Student: The target is a TLDc domain-containing protein from Clupeocephala, possibly just one domain of it. Its sequence is MASIDSPVLLAIKDMDNQVFGAFSSHPFRVSECCYGTGETFLYTFSPHFSIFRWSGENCYFVKGFLDSLQMGGGGGRFGLWLDADLHQGSSFSCHTFHNVPLLPHHDFTVQELEVWTFEYSKPALV

The starting design is a 66-residue minibinder: SIRISNRISAEVIDDILDFRGQVPATVTIDRKTRELTIESDDLDDVKDSLLQLIGKFGIDGLFNRN

In silico complex, binder last:
């Protein structure tokens, strides 16, 4: 069960067995505008583990379309792009995260994808 | 507290339990349901623990095996 404020972690393994993804401050959804907060970041394990946090240059964290998902923007490319069928995607440098491409090549085919939702517990009443 | 959970492959259960001392969050596994839970009062500990498990075991080895 995800609330509108529940963070998620996206994990992708491509057909070359490389692992990368994103942490999003909010669940993925189709949206008319970019959403999310500066807690959002991109990460990769290729060639070694790196995290790319918010640069502060813009607020293009996440935007969902009927046919795709976009994370990170500016400069005409996306930090992470994924088609709606979750079969293919791409990663480029972008201004939002000042990232390098998450893979040694820009385009990828998805082998495995998982979305993890973080859940918060209510404090006990005193 | 913050938690995240998912069903995992039976093949990695013992290896994850052996690895759990190296991650900052509490990792538990229900062997009957194969549900892995990662829990902490600190969201960053849960993120770091999940990412370490993904790095050690891979997505394929960790999830989605019958």
């Amino acid at each position: 069960m995800a609330s509108i404020d529940s963070p998620v972690l996206l994990a992708i393994k491509d057909m070359d067995n490389q692992v990368f993804g994103a942490f999003s401050s909010h669940p993925f959804r189709v949206s008319e505008c970019c959403y999310g907060t500066g807690e959002t970041f991109l990460y990769t394990f290729s060639p070694h583990f790196s995290i790319f946090r918010w640069s502060g240059e813009n607020c293009y964290f996440v935007k969902g379309f009927l046919d795709s998902l976009q994370m990170g923007g500016g400069g005409g490319r996306f930090g992470l792009w994924l088609d709606a069928d979750l079969h293919q995607g791409s990663s480029f440098s972008c201004h939002t995260f000042h990232n390098v491409p998450l893979l040694p090549h820009h385009d990828f085919t998805v082998q495995e994808l998982e979305v993890w939702t973080f859940e918060y517990s209510k404090p006990a009443l005193v | 507290s913050i938690r995240i959970s998912n069903r995992i492959s039976a093949e990695v259960i013992d290896d994850i339990l052996d690895f759990r001392g190296q991650v900052p969050a509490t990792v538990t596994i229900d062997r009957k349901t194969r549900e892995l839970t990662i829990e902490s009062d600190d969201l960053d500990d849960v993120k770091d623990s999940l990412l370490q498990l993904i790095g050690k075991f891979g997505i394929d080895g960790l999830f989605n095996r019958n």

What is the site like?

Tutor: It is mostly strands, with a nonpolar surface that includes target L9, F23, F41, W116 and F118, bordered by charged residues such as K13, E114 and E119. The binder's first strand pairs with the target's backbone at E119 and S121, its second helix covers the nonpolar surface, and a loop reaches toward K13. All structures and binding effects here are computed estimates, untested by experiment.

Student: We compare each candidate with the best design so far, the reference. What does N to Y at position 64, in a binder loop, do?

Tutor: The modelled interaction gets weaker. N64 only grazes target E114, and with tyrosine the binder has no reliable placement. So small a contact does not explain the result.

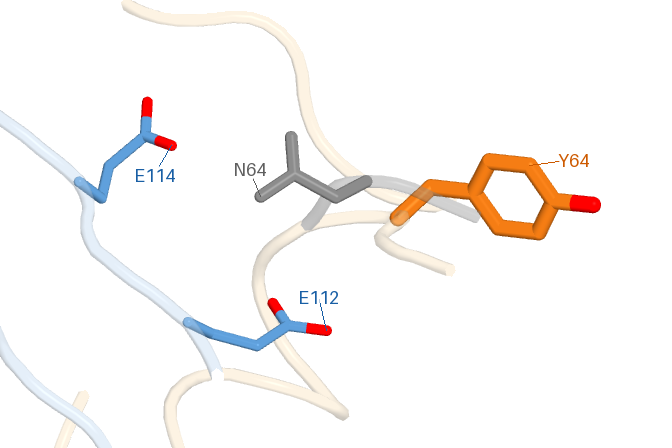
N to Y at position 64 near target E112 and E114, with the old side chain gray, the new one orange and target residues blue. The close-ups each come from a single predicted structure, whose polar contacts are dashed; the text counts only contacts that most of the models share.

Student: What about L to F at position 51, in the second helix?

Tutor: Computed binding goes down sharply. The leucine nestles among target L9, Y43, F45 and F49, whereas the phenylalanine candidate finds no dependable pose. A rigid, larger ring may not fit there, even among aromatic neighbors.

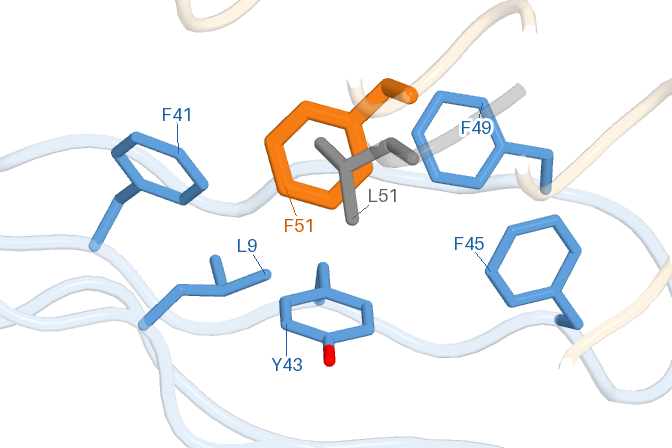
L to F at position 51, with target L9, F41, Y43, F45 and F49.

Student: And L to I at position 36, in the third strand?

Tutor: This candidate is predicted to bind more tightly and becomes the reference. Both side chains just brush target W116, so direct contact does not account for the gain. Binder L51 now also reaches target F41, which could reflect a small adjustment in how the helix sits.

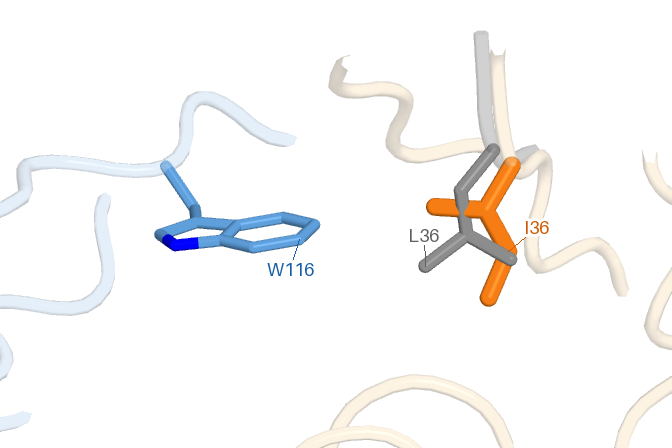
L to I at position 36, with target W116.

Student: How do L to P at position 50 and L to M at position 51 fare together?

Tutor: They bring a large predicted loss. In the reference, these helix leucines cover target L9, W116, F41, Y43 and F49; after the mutations, the pose is uncertain. Proline lacks the backbone NH that a helix uses for hydrogen bonding, making it a plausible cause, but methionine's share is unknown.

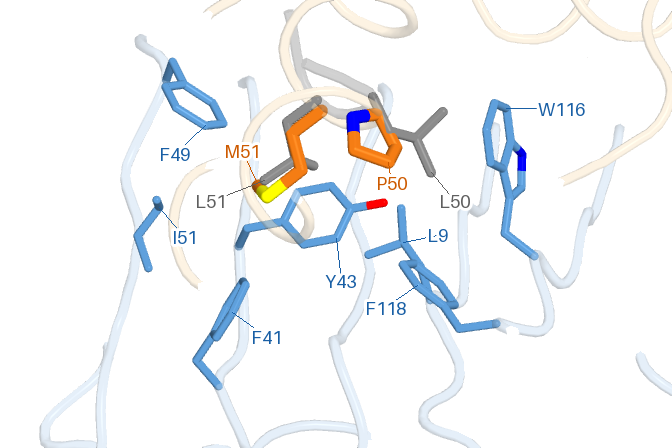
L to P at position 50 and L to M at position 51, with target L9, F41, Y43, F49, W116 and F118.

Student: Suppose we combine L to E at position 50 with L to V at position 62.

Tutor: The modelled interaction gets much weaker. Binder L50 lies against target L9 and W116, while loop residue L62 only skims target E114 and W116. No trustworthy pose emerges. Burying a charge in place of L50 would probably be costly, though valine may contribute too.

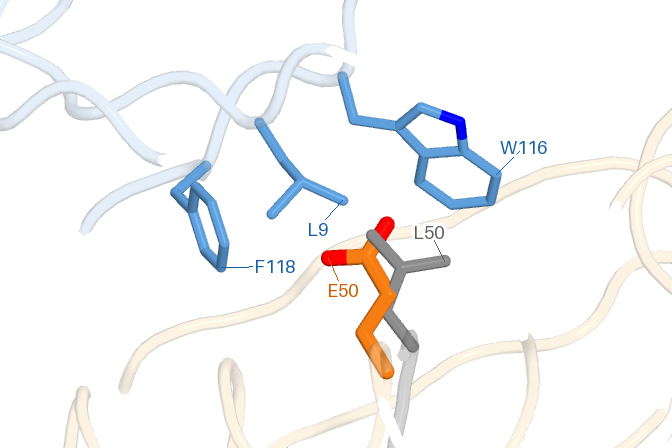
L to E at position 50, with target L9, W116 and F118.

Student: What happens with I to L at position 54, also in the second helix?

Tutor: Computed binding goes down. The isoleucine rests against target F45, and the leucine version cannot be placed reliably. The two are equal in size and both nonpolar, so branching may matter here.

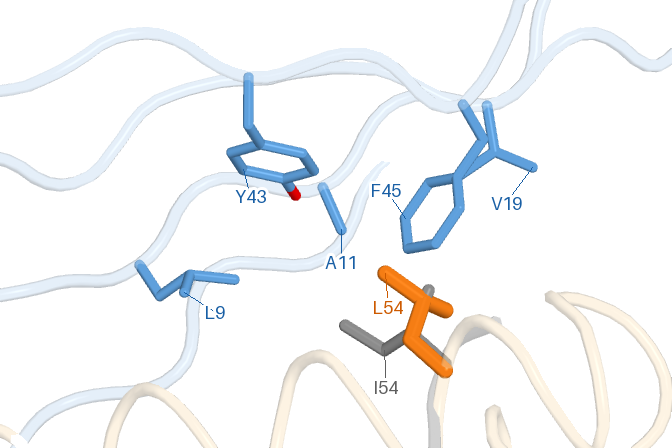
I to L at position 54, with target L9, A11, V19, Y43 and F45.

Student: And K to S at position 47, in the same helix?

Tutor: It is predicted to bind more weakly. Lysine lies against target F23 and F118, presumably through its long carbon chain. Serine instead touches target F41 and hydrogen bonds to target R53, and the binder shifts. Its first strand makes new contacts through I4 and N6 but loses the backbone bonds to target E119 and S121. Serine may be too small to hold the original arrangement.

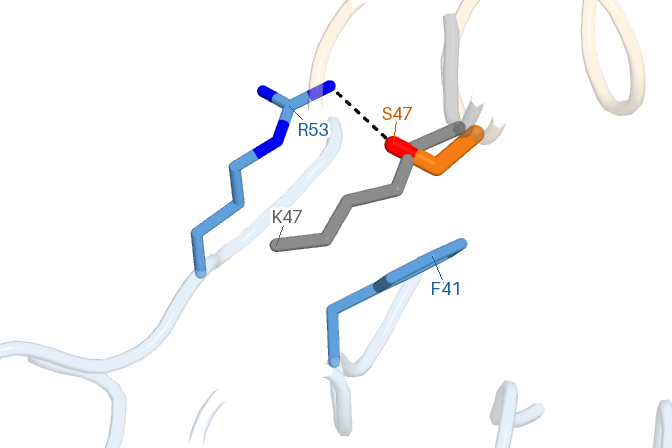
K to S at position 47, with target F41 and R53 and the old binder laid onto the new pose.

Student: What about K to I at position 47 together with I to N at position 59?

Tutor: Computed binding goes up greatly, and this becomes the reference. I47 keeps the contacts with target F23 and F118 and adds F41, plausibly suiting those rings without bringing a charge. In the loop, I59 leaned on target K13 and E112, whereas N59 hydrogen bonds to the backbone of target N17. Binder G58 and F63 also engage target K13, and binder I36 settles against target W116. Neither mutation can be credited alone.

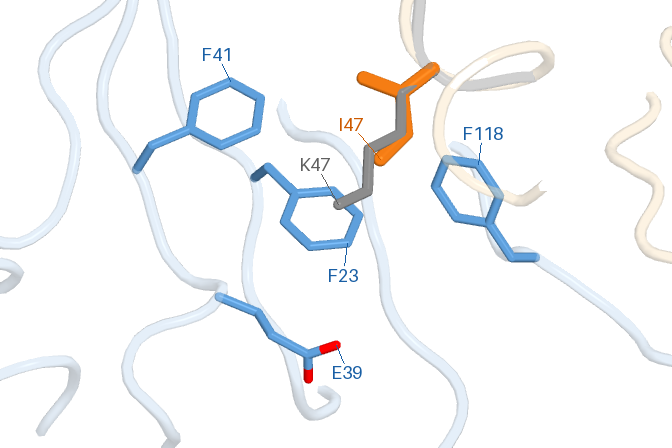
K to I at position 47, with target F23, E39, F41 and F118.

Student: How does R to Y at position 3, in the first strand, compare?

Tutor: Computed binding is about level, so the reference stays. Tyrosine keeps arginine's backbone hydrogen bond to target E119 and lies against that residue. Strand pairing uses the main chain, which may explain the tolerance.

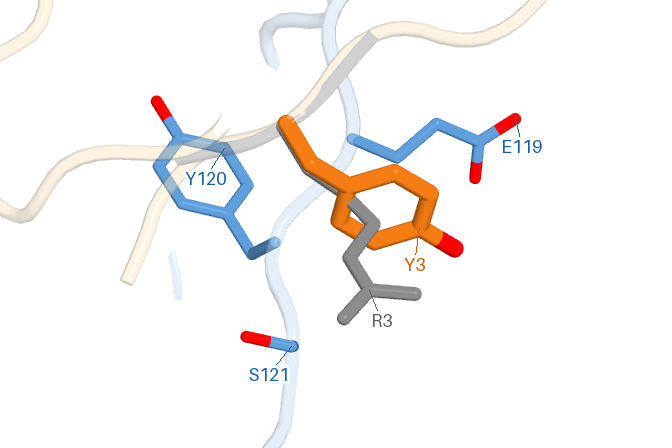
R to Y at position 3, with target E119, Y120 and S121.

Student: Next door, what does I to T at position 4 do?

Tutor: The modelled interaction gets stronger, and the mutation is carried forward. Isoleucine contacts target W116, T117 and F118. Threonine still meets both rings and adds a hydrogen bond to the T117 backbone. Binder N6 and N64 gain hydrogen bonds to target V115 and E114, respectively, although binder R65 loses its salt bridge to E114. Threonine probably suits this spot by keeping a branched shape while offering a hydroxyl.

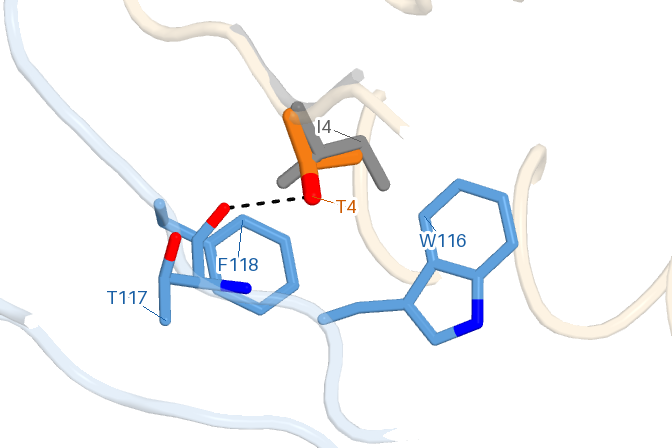
I to T at position 4, with target W116, T117 and F118.

Student: And S to K at position 1?

Tutor: That gives a predicted loss. Both residues make the same backbone hydrogen bond with target S121, so the contacts leave the reason unclear.

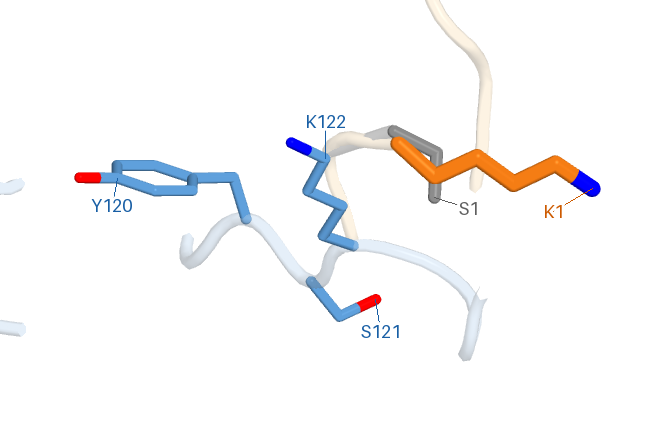
S to K at position 1, with target Y120, S121 and K122.

Student: What follows from I to E at position 2?

Tutor: The candidate is predicted to bind far more weakly. Isoleucine sits against target F118, and with glutamate the binder has no convincing pose. A carboxylate is probably a poor partner for that nonpolar ring.

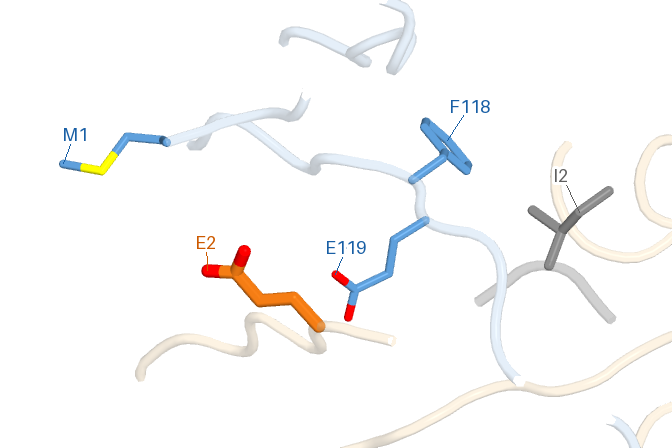
I to E at position 2, with target M1, F118 and E119 and the variant laid onto the earlier design's pose.

Student: What about R to K at position 3?

Tutor: The modelled interaction is essentially unchanged. Lysine keeps arginine's backbone bond and side-chain contact with target E119 and adds a salt bridge to it, while binder R65 touches target E112. Water may compete with that bridge, limiting its value. The reference keeps arginine.

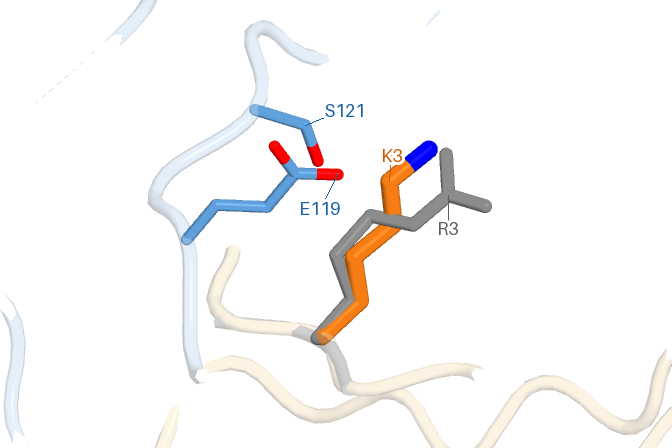
R to K at position 3, with target E119 and S121.

Student: Suppose R to Y at position 3 comes with S to K at position 5.

Tutor: There is no clear predicted gain or loss, and neither mutation is kept. Y3 retains the backbone pairing, adds a hydrogen bond to target E119 and reaches target Y120 and S121. Position 5 hardly meets target W116 and T117 either way. Binder I54 gains contact with target F45, but binder I2 loses target F118, so the changes may offset one another.

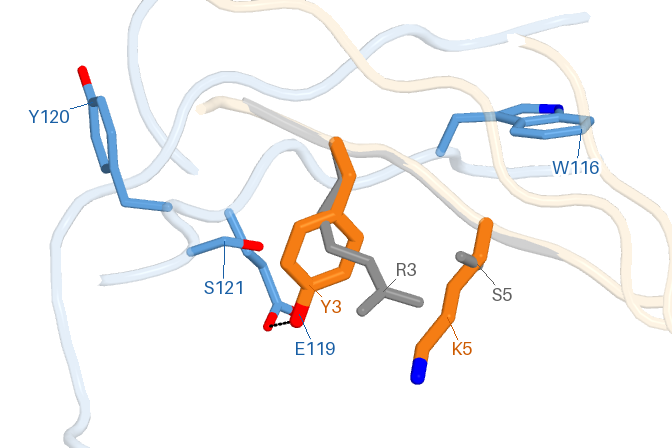
R to Y at position 3 and S to K at position 5, with target W116, E119, Y120 and S121.

Student: And I to A at position 36?

Tutor: Computed binding holds about steady, and isoleucine stays. It presses against target W116, which alanine scarcely reaches. That contact therefore seems dispensable, another reason not to credit it for the earlier gain over leucine.

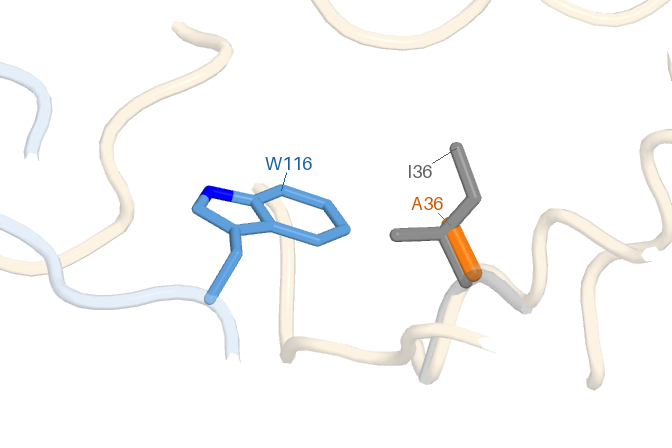
I to A at position 36, with target W116.

Student: How about N to Q at position 6 with E to I at position 35?

Tutor: The candidate is predicted to bind about as tightly as the reference, which stands. Like asparagine, glutamine touches target W116 and hydrogen bonds to the target's V115 backbone, and it adds a bond to target E114. However, binder G58 and N64 lose their backbone bonds to target K13 and E114, perhaps cancelling any benefit. Position 35, in the third strand, makes no lasting target contact with either residue.

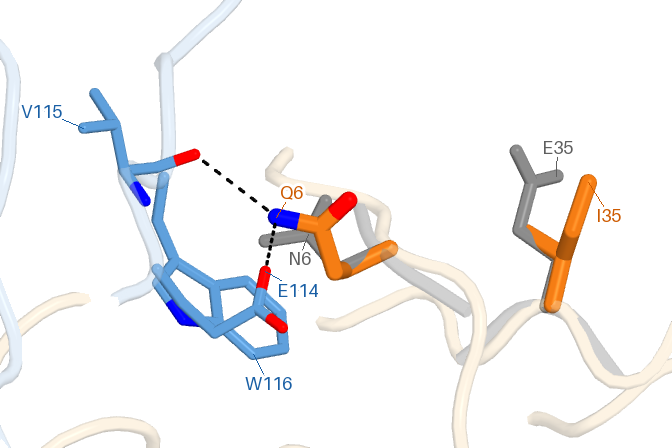
N to Q at position 6 and E to I at position 35, with target E114, V115 and W116.

Student: Which design comes out best overall?

Tutor: The one carrying I to T at position 4, L to I at position 36, K to I at position 47 and I to N at position 59. It is predicted to bind much more tightly than the start, with a confidently modelled interface. Its sequence is SIRTSNRISAEVIDDILDFRGQVPATVTIDRKTREITIESDDLDDVIDSLLQLIGKFGNDGLFNRN

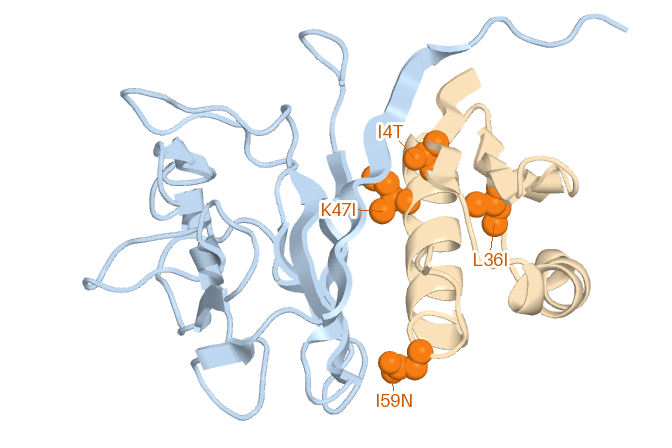
The final complex, with the target pale blue, the binder pale orange and side chains that differ from the start as orange spheres.

Student: So what does this target want from a binder?

Tutor: The predictions favor nonpolar side chains over its aromatic surface. Binder I2, L43, V46 and I47 gather around target F118, L50 covers target L9 and W116, and L51 fits among target L9, F41, Y43 and F49.

They also favor a first strand paired with the target's backbone, with serine at position 1, threonine at 4 and an amide at 6. Position 3 accepts arginine, lysine or tyrosine, and position 36 accepts isoleucine or alanine. In the loop, N59 bonds to the target's backbone, though its support comes only jointly with I47.

They disfavor glutamate at binder position 2, phenylalanine at 51, serine at 47, leucine at 54, lysine at 1 and tyrosine at 64. Proline or glutamate at 50 also looks risky, although each appears only alongside another mutation.